# A nanobody against a Dam-replacing protein HTH domain

The target, from a Moraxellaceae Dam-replacing protein HTH domain-containing protein: MAEQTDQQAEYLEMRGLDDQHYQGLILEYLRKFKQAKRADFEKLLIDKLPQILDEDQRRHRVRNLLQKMRRDGLVEAKGLTWYLKKS

The starting nanobody: EVQLLESGGGLVQAGDSLRLSCAASGRTSSTNAMGWFRQAPGKEREFVAAILVRFDITYYADSVKGRFTISRDNAKNTVYLQMNSLKPEDTAIYYCAAKVTKNYGGIFKASGYNYWGQGTQVTVSS

The predicted pose of the binder on its target:
């Protein structure tokens, strides 16, 4: 029981670090290039996401990252194009 | 674990500029964002500006966009708020805040920040 709890806490911490890493790559890309399509982020992250994911799973992960970042107010979409949110 | 010390507040006239500083000390390596908030009498503390430490990406409240600039000096663990074209409506206590959570959610809300300074008063007269 204690070993599983410790492993769960470590697991959750590692997932948080992974999310921060992926979000950082997306934010840095948008800072540098100002705008992007989802395909640009898919290309950006193709070698960084877990290699066990197939292509559809990788696309879903990218979409979920972007939607979370939009909900958090970090980015915005106008049509199919993504930007850093200006406020 | 993180201590924040604001300075640079004061009394100025409308149209003047003022620069606030926030010196961070302690365990600052885990800080992923720094923010400025302000609280006018009778109002809730409101977001002013934030900077993402790793990337120097900045965000501003609509009411200050174009007039205020947040920046930081990595070597000194210090964040600044340059306030230009000040208006009486900018009168408030200004607070520096640090976020150490492992993601960037909540940077526009006071509840998203873990450590706070004591505040510095800015008063803008006509």
């Amino acid at each position: 029981m204690a070993e599983q709890t410790d492993q769960q806490a470590e697991y959750l911490e590692m997932r948080g670090l992974d999310d921060q890493h992926y979000q950082g790559l997306i934010l840095e890309y948008l800072r540098k290039f100002k705008q992007a399509k989802r395909a640009d982020f898919e290309k950006l992250l193709i070698d960084k996401l877990p290699q066990i994911l197939d292509e559809d799973q990788r696309r879903h992960r990218v979409r979920n990252l972007l939607q979370k970042m939009r909900r958090d107010g970090l980015v915005e979409a106008k049509g199919l194009t993504w930007y850093l949110k200006k406020s | 674990e993180v201590q924040l010390l604001e300075s640079g507040g004061g009394l100025v006239q409308a149209g003047d500029s003022l620069r606030l500083s926030c010196a961070a000390s302690g365990r600052t390596s885990s800080t992923n964002a720094m923010g400025w908030f302000r609280q006018a009498p009778g109002k809730e503390r409101e977001f002013v500006a934030a900077i993402l430490v790793r990337f120097d990406i900045t965000y501003y409240a609509d009411s200050v966009k174009g007039r205020f600039t947040i920046s930081r000096d990595n070597a000194k663990n210090t964040v600044y708020l340059q306030m230009n074209s000040l208006k009486p409506e900018d009168t408030a206590i200004y607070y520096c805040a640090a976020k150490v959570t492992k993601n960037y959610g909540g940077i526009f809300k006071a509840s998203g920040y873990n450590y706070w300074g004591q505040g510095t008063q800015v008063t803008v007269s006509s």

The site combines a helical face of the target, bearing Gln20, Gly24, Leu27, Glu28 and Arg31, with the loop at Gly73 and Leu74 and the tail from Leu84 to Ser87. The nanobody meets it mainly through its CDR2 and CDR3 loops. Numbering runs sequentially along each chain, not by an antibody scheme.

All structures and outcomes here are computed by a structural model and, though plausible, remain unconfirmed by measurement. Each candidate makes one substitution in the nanobody and is compared with the baseline, the best design up to that point.

## 1. Tyr59Lys

Tyr59, in CDR2, rests against the target's Leu74 and hydrogen-bonds to its backbone. Lysine here is predicted to impair binding severely, and the model finds no reliable placement for the candidate. A flexible, charged chain probably cannot replace a ring that both covers a leucine and positions a hydroxyl group.

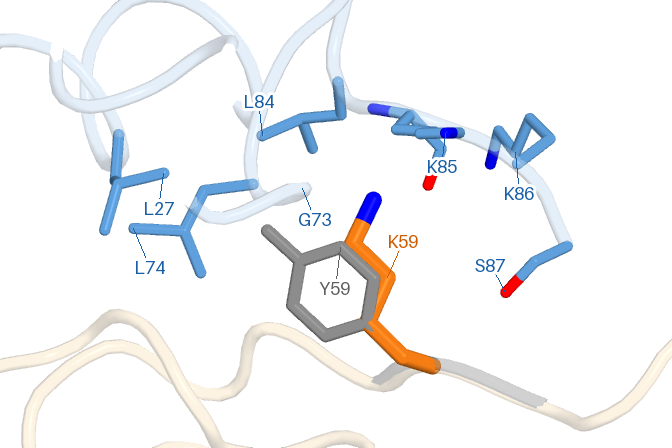
Tyr59Lys overlaid on the baseline pose near target Leu74, with the old side chain gray, the new one orange and target residues blue. Here and below, any dashes link polar atoms that lie close in one sampled model; the description keeps to bonds found in a majority of the models.

## 2. Leu52Asn

Leu52, also in CDR2, only grazes the target's Leu27. With asparagine, predicted binding falls sharply, and no dependable pose emerges. So slight a contact hardly explains the loss; the leucine may instead support the loop's shape in a way that a small polar residue cannot.

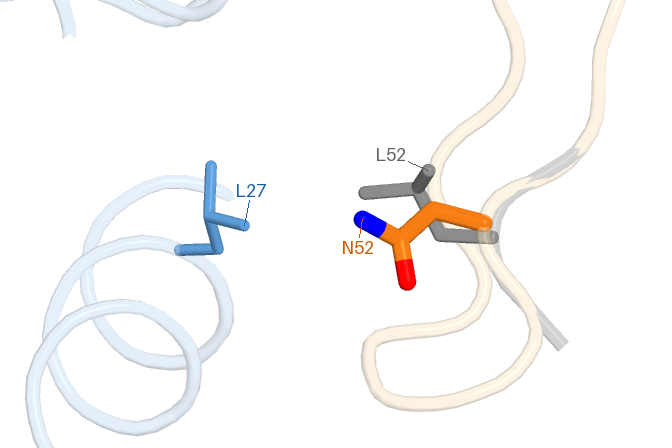
Leu52Asn overlaid on the baseline pose, beside target Leu27.

## 3. Leu52Lys

Lysine offers a longer, charged replacement for the same leucine at the edge of target Leu27. This too is predicted to impair binding greatly, leaving the docking uncertain. Two polar residues of different length fare alike, which suggests that the position needs hydrophobic character.

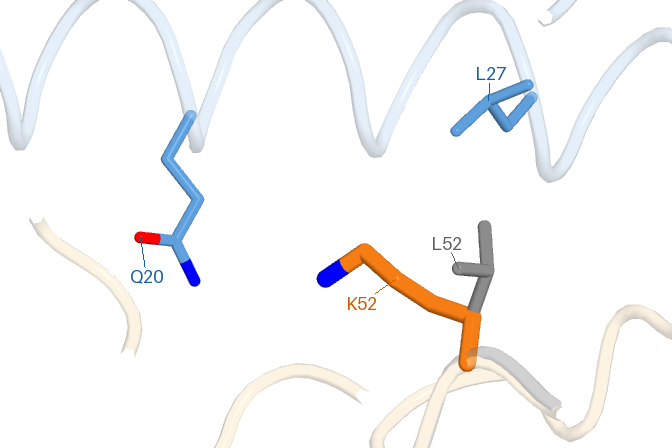
Leu52Lys overlaid on the baseline pose, with target Gln20 and Leu27.

## 4. Ile57Met

Ile57 of CDR2 nestles among the target's Leu27, Arg31 and Leu84. Methionine is predicted to impair binding, and the complex has no well-defined arrangement. Both residues are nonpolar, so shape is the likely issue: branched isoleucine is compact and restrained, whereas methionine is long and mobile.

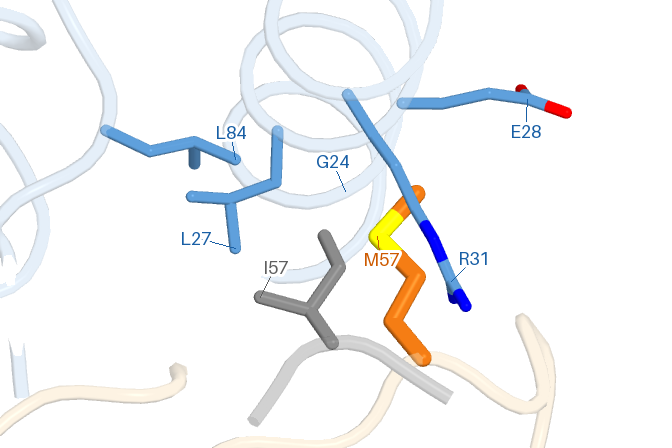
Ile57Met among target Leu27, Arg31 and Leu84.

## 5. Tyr59Gly

Glycine removes the whole side chain with which Tyr59 covers and hydrogen-bonds to target Leu74. The predicted result is a large loss of binding, with no convincing pose. Since glycine adds neither bulk nor charge, the tyrosine itself appears to be needed, although a looser backbone may contribute.

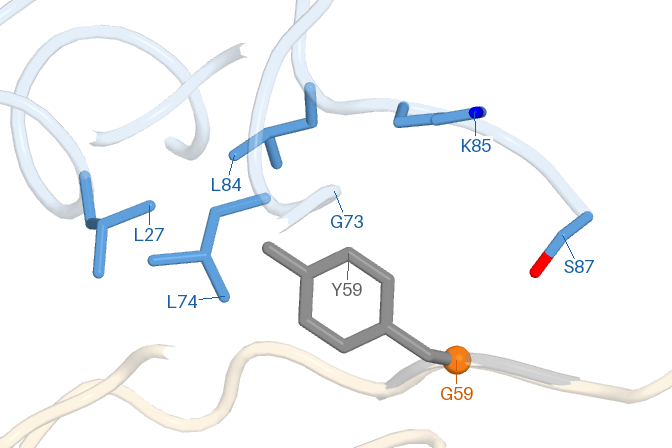
Tyr59Gly overlaid on the baseline pose, near target Gly73, Leu74 and Leu84.

## 6. Tyr104Phe

In CDR3, Tyr104 lies against the target's Gln20, Leu27 and Leu74; phenylalanine deletes only its hydroxyl. Predicted binding is essentially unchanged, and the baseline keeps tyrosine.

The new ring still meets Gln20 and Leu74, but not Leu27. Elsewhere, the nanobody's Ile57 also leaves Leu27, and its Tyr60 loses a backbone hydrogen bond to target Ser87. The ring seems to matter more than the hydroxyl.

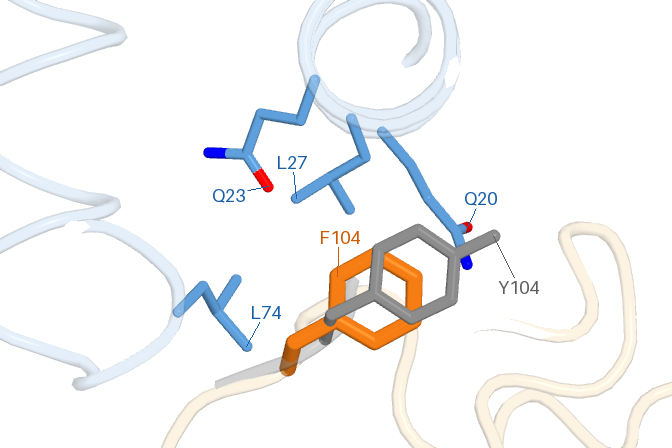
Tyr104Phe with target Gln20, Gln23, Leu27 and Leu74.

## 7. Arg54Tyr

Arg54, in CDR2, just brushes the target's His21. The model predicts that tyrosine impairs binding, and it cannot settle on a pose. That faint contact accounts for little, but a positive, flexible side chain may suit a helix carrying acidic Glu28 better than a neutral ring does.

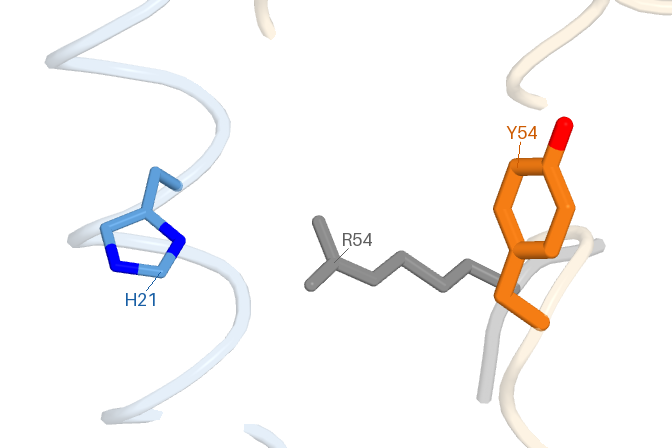
Arg54Tyr beside target His21.

## 8. Gly112Leu

Gly112 lies late in CDR3 and makes no lasting contact with the target. Leucine is predicted to improve binding, and this candidate becomes the baseline.

Leu112 also stays clear of the target, but other contacts shift. The nanobody's Lys65 gains a hydrogen bond to the backbone of target Lys86, Lys102 moves from target Leu17 to Gln20, and Tyr104 reaches target Gly24. The bond from Tyr60 to target Ser87 disappears. Replacing a flexible glycine may steady CDR3 in a useful conformation.

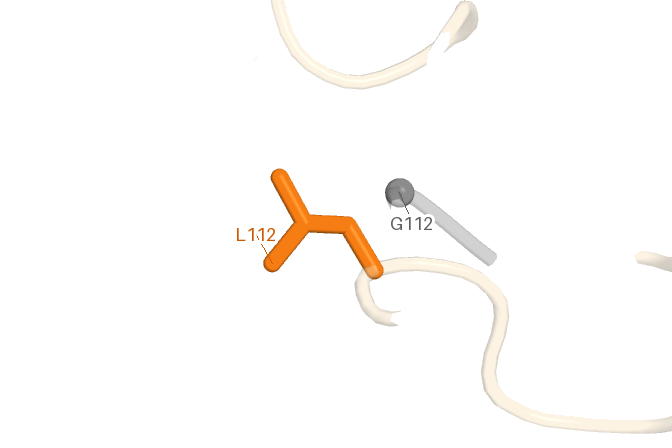
Gly112Leu, with no target residue near enough to draw.

## 9. Ser111Glu

The neighboring Ser111 likewise has no persistent partner on the target. Glutamate makes no appreciable difference to predicted binding and is not carried forward. It forms no stable target contact either, and its charge probably faces solvent.

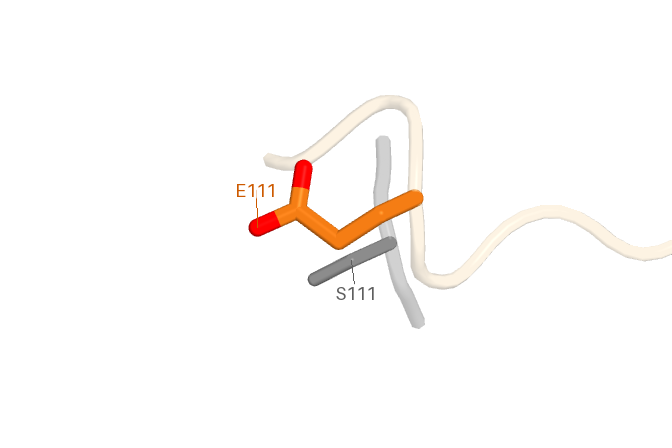
Ser111Glu, with no target residue in drawing range.

## 10. Gly105Asn

Gly105, in CDR3, lightly touches the target's Asp72 and Leu74. Introducing asparagine is predicted to impair binding heavily, and no trustworthy pose remains. There may be no room for a side chain so close to the target, or the loop may need backbone angles that glycine adopts most easily.

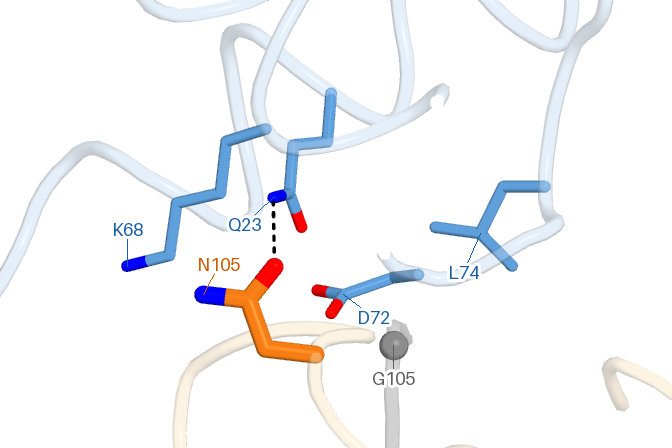
Gly105Asn near target Gln23, Lys68, Asp72 and Leu74.

## 11. Lys99Gln

Lys99, at the base of CDR3, has no sustained contact with the target. A large improvement in binding is predicted for glutamine, which joins Leu112 in the baseline.

Gln99 does not engage the target either, so contacts leave the gain unexplained. One possibility is that a neutral amide fits the base of the loop better than a positive charge, helping CDR3 hold its shape.

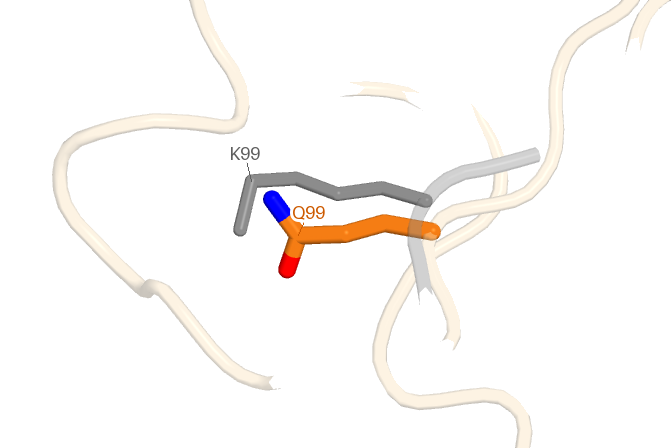
Lys99Gln, with no target residue close enough to appear.

## 12. Phe55Tyr

In the current baseline, Phe55 of CDR2 lies across the target's Gly24, Leu27 and Glu28, while its backbone hydrogen-bonds to target Arg31. Tyrosine leaves predicted binding about where it was, so phenylalanine stays.

Tyr55 adds a hydrogen bond to the Gly24 backbone and keeps the other contacts except Leu27. However, the nanobody's Arg54 loses a salt bridge that it makes with Glu28 in the baseline. Gain and losses plausibly cancel.

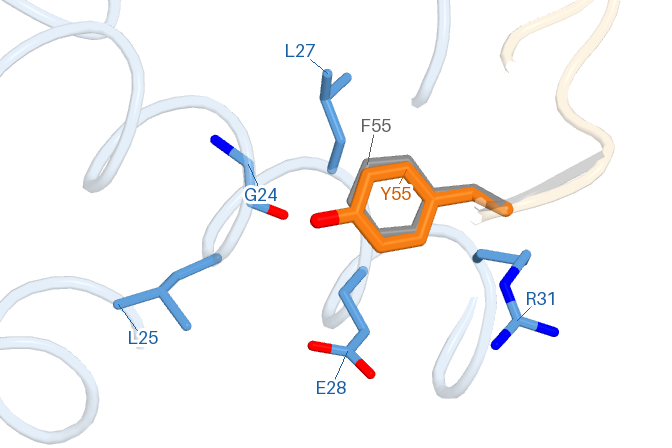
Phe55Tyr against target Gly24, Leu27, Glu28 and Arg31.

## 13. Tyr59Gln

Tyr59 now touches target Lys85 as well as Leu74, and retains its hydrogen bond to the Leu74 backbone. Glutamine, a neutral hydrogen-bonding alternative, is predicted to impair binding.

Gln59 bonds to the backbone of target Asp72 instead, and CDR2 shifts. Phe55 leaves target Gly24, Ile57 leaves target Leu27 and Arg31, and Arg54 presses against target Glu28 and the like-charged Arg31. A hydrogen bond without the ring apparently cannot keep the loop seated.

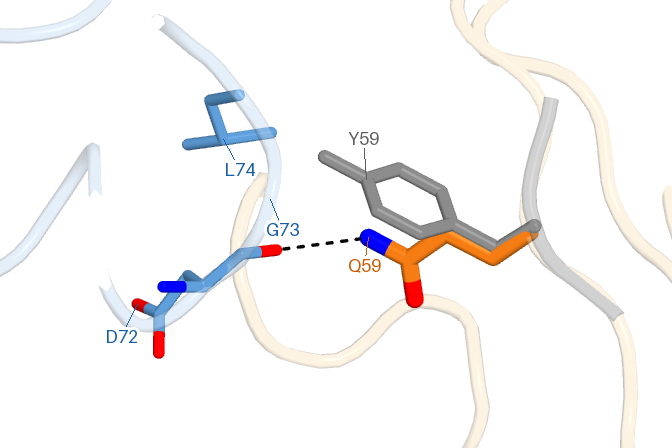
Tyr59Gln with target Asp72, Gly73 and Leu74, the baseline nanobody overlaid on the new pose.

## 14. Tyr104Glu

In this baseline, Tyr104 contacts the target's Gln20, Gln23, Gly24, Leu27 and Leu74, and its backbone hydrogen-bonds to Gln20. Predicted binding drops steeply with glutamate, and the model yields no credible docking. Unlike phenylalanine, glutamate gives up the broad nonpolar surface and would put a charge beside two leucines, probably a costly exchange.

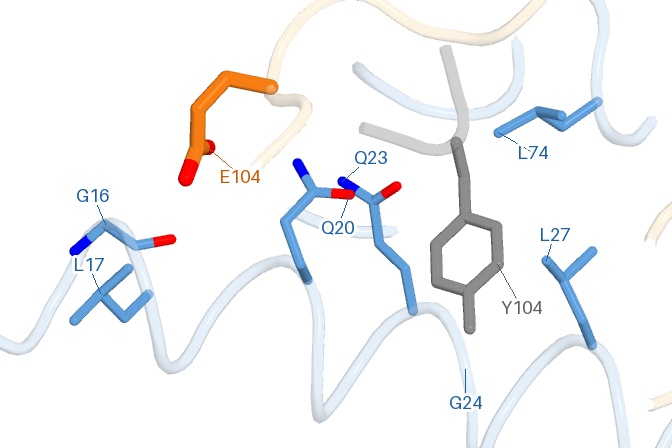
Tyr104Glu overlaid on the baseline pose, with target Gln20, Gln23, Gly24, Leu27 and Leu74.

## 15. Phe55Leu

Leucine keeps position 55 hydrophobic but removes the ring that spans target Gly24, Leu27 and Glu28. It is predicted to impair binding strongly.

Leu55 still touches Leu27 and Glu28, but loses Gly24 and the backbone hydrogen bond to target Arg31. Glycine leaves a shallow, open patch on a helix, which a flat ring can cover well. Given that tyrosine is tolerated, aromatic shape is the likely requirement.

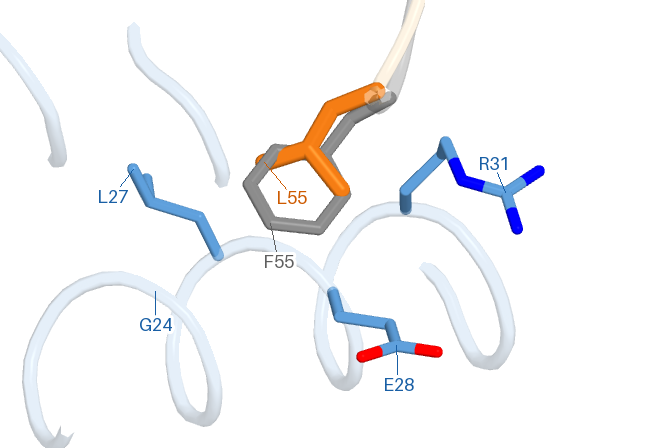
Phe55Leu beside target Gly24, Leu27, Glu28 and Arg31.

## 16. Lys102Gly

Lys102 of CDR3 leans on the target's Gln20. Trimming it to glycine is predicted to impair binding.

Gly102 scarcely reaches Gln20, which now hydrogen-bonds to the nanobody's Asn32. Tyr104 switches its backbone hydrogen bond from Gln20 to target Gln23 and loses target Gly24. Lost packing and added flexibility may together displace this important neighbor.

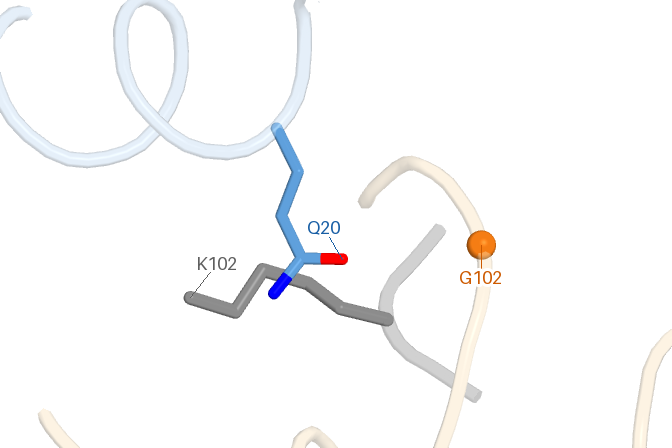
Lys102Gly next to target Gln20.

## 17. Tyr59Glu

Glutamate places a negative charge where Tyr59 meets target Leu74 and Lys85. The model predicts a major impairment of binding.

The nanobody adopts a different pose, in which Glu59 forms a salt bridge with target Arg31. That pairing apparently cannot repay the loss of the tyrosine's packing and hydrogen bond, a loss shared by every replacement tried here.

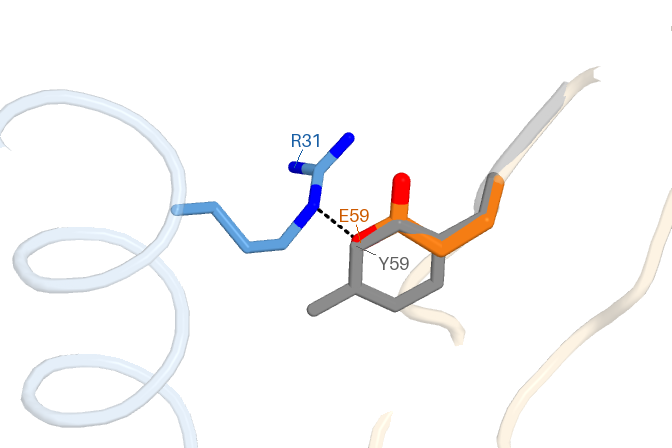
Tyr59Glu with target Arg31, the baseline nanobody overlaid on the new pose.

## The resulting design

The best design is candidate 11, carrying Gly112Leu and Lys99Gln: EVQLLESGGGLVQAGDSLRLSCAASGRTSSTNAMGWFRQAPGKEREFVAAILVRFDITYYADSVKGRFTISRDNAKNTVYLQMNSLKPEDTAIYYCAAQVTKNYGGIFKASLYNYWGQGTQVTVSS

It is predicted to bind far better than the starting nanobody, and its interface is modelled with confidence.

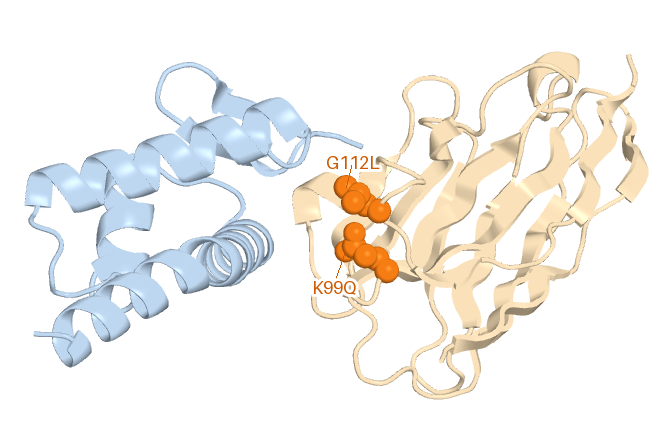
The final complex, with the target pale blue, the nanobody pale orange and the side chains that differ from the start as orange spheres.

## What this target wants

The predictions favor an interface built on three aromatic nanobody residues. Position 55 needs a ring, phenylalanine or tyrosine, over target Gly24 and Glu28. Position 104 accepts either ring between target Gln20 and Leu74. Position 59 prefers tyrosine, which both packs against target Leu74 and hydrogen-bonds to its backbone.

Around these, the model favors branched Ile57 against target Leu27, Arg31 and Leu84, hydrophobic Leu52, and glycine at 105. Arg54 pairs with target Glu28, and Lys102 rests on target Gln20. Phe108 covers the target loop from Asp72 to Leu74, while framework Tyr60 and Lys65 meet the target's tail, though these three are untested.

Both predicted gains come from CDR3 residues without steady target contacts, Gln99 and Leu112, so positions that may shape the loop deserve attention. The predictions argue against replacing the rings with charged or smaller residues, making position 52 polar, or giving up close packing for a single new hydrogen bond or salt bridge.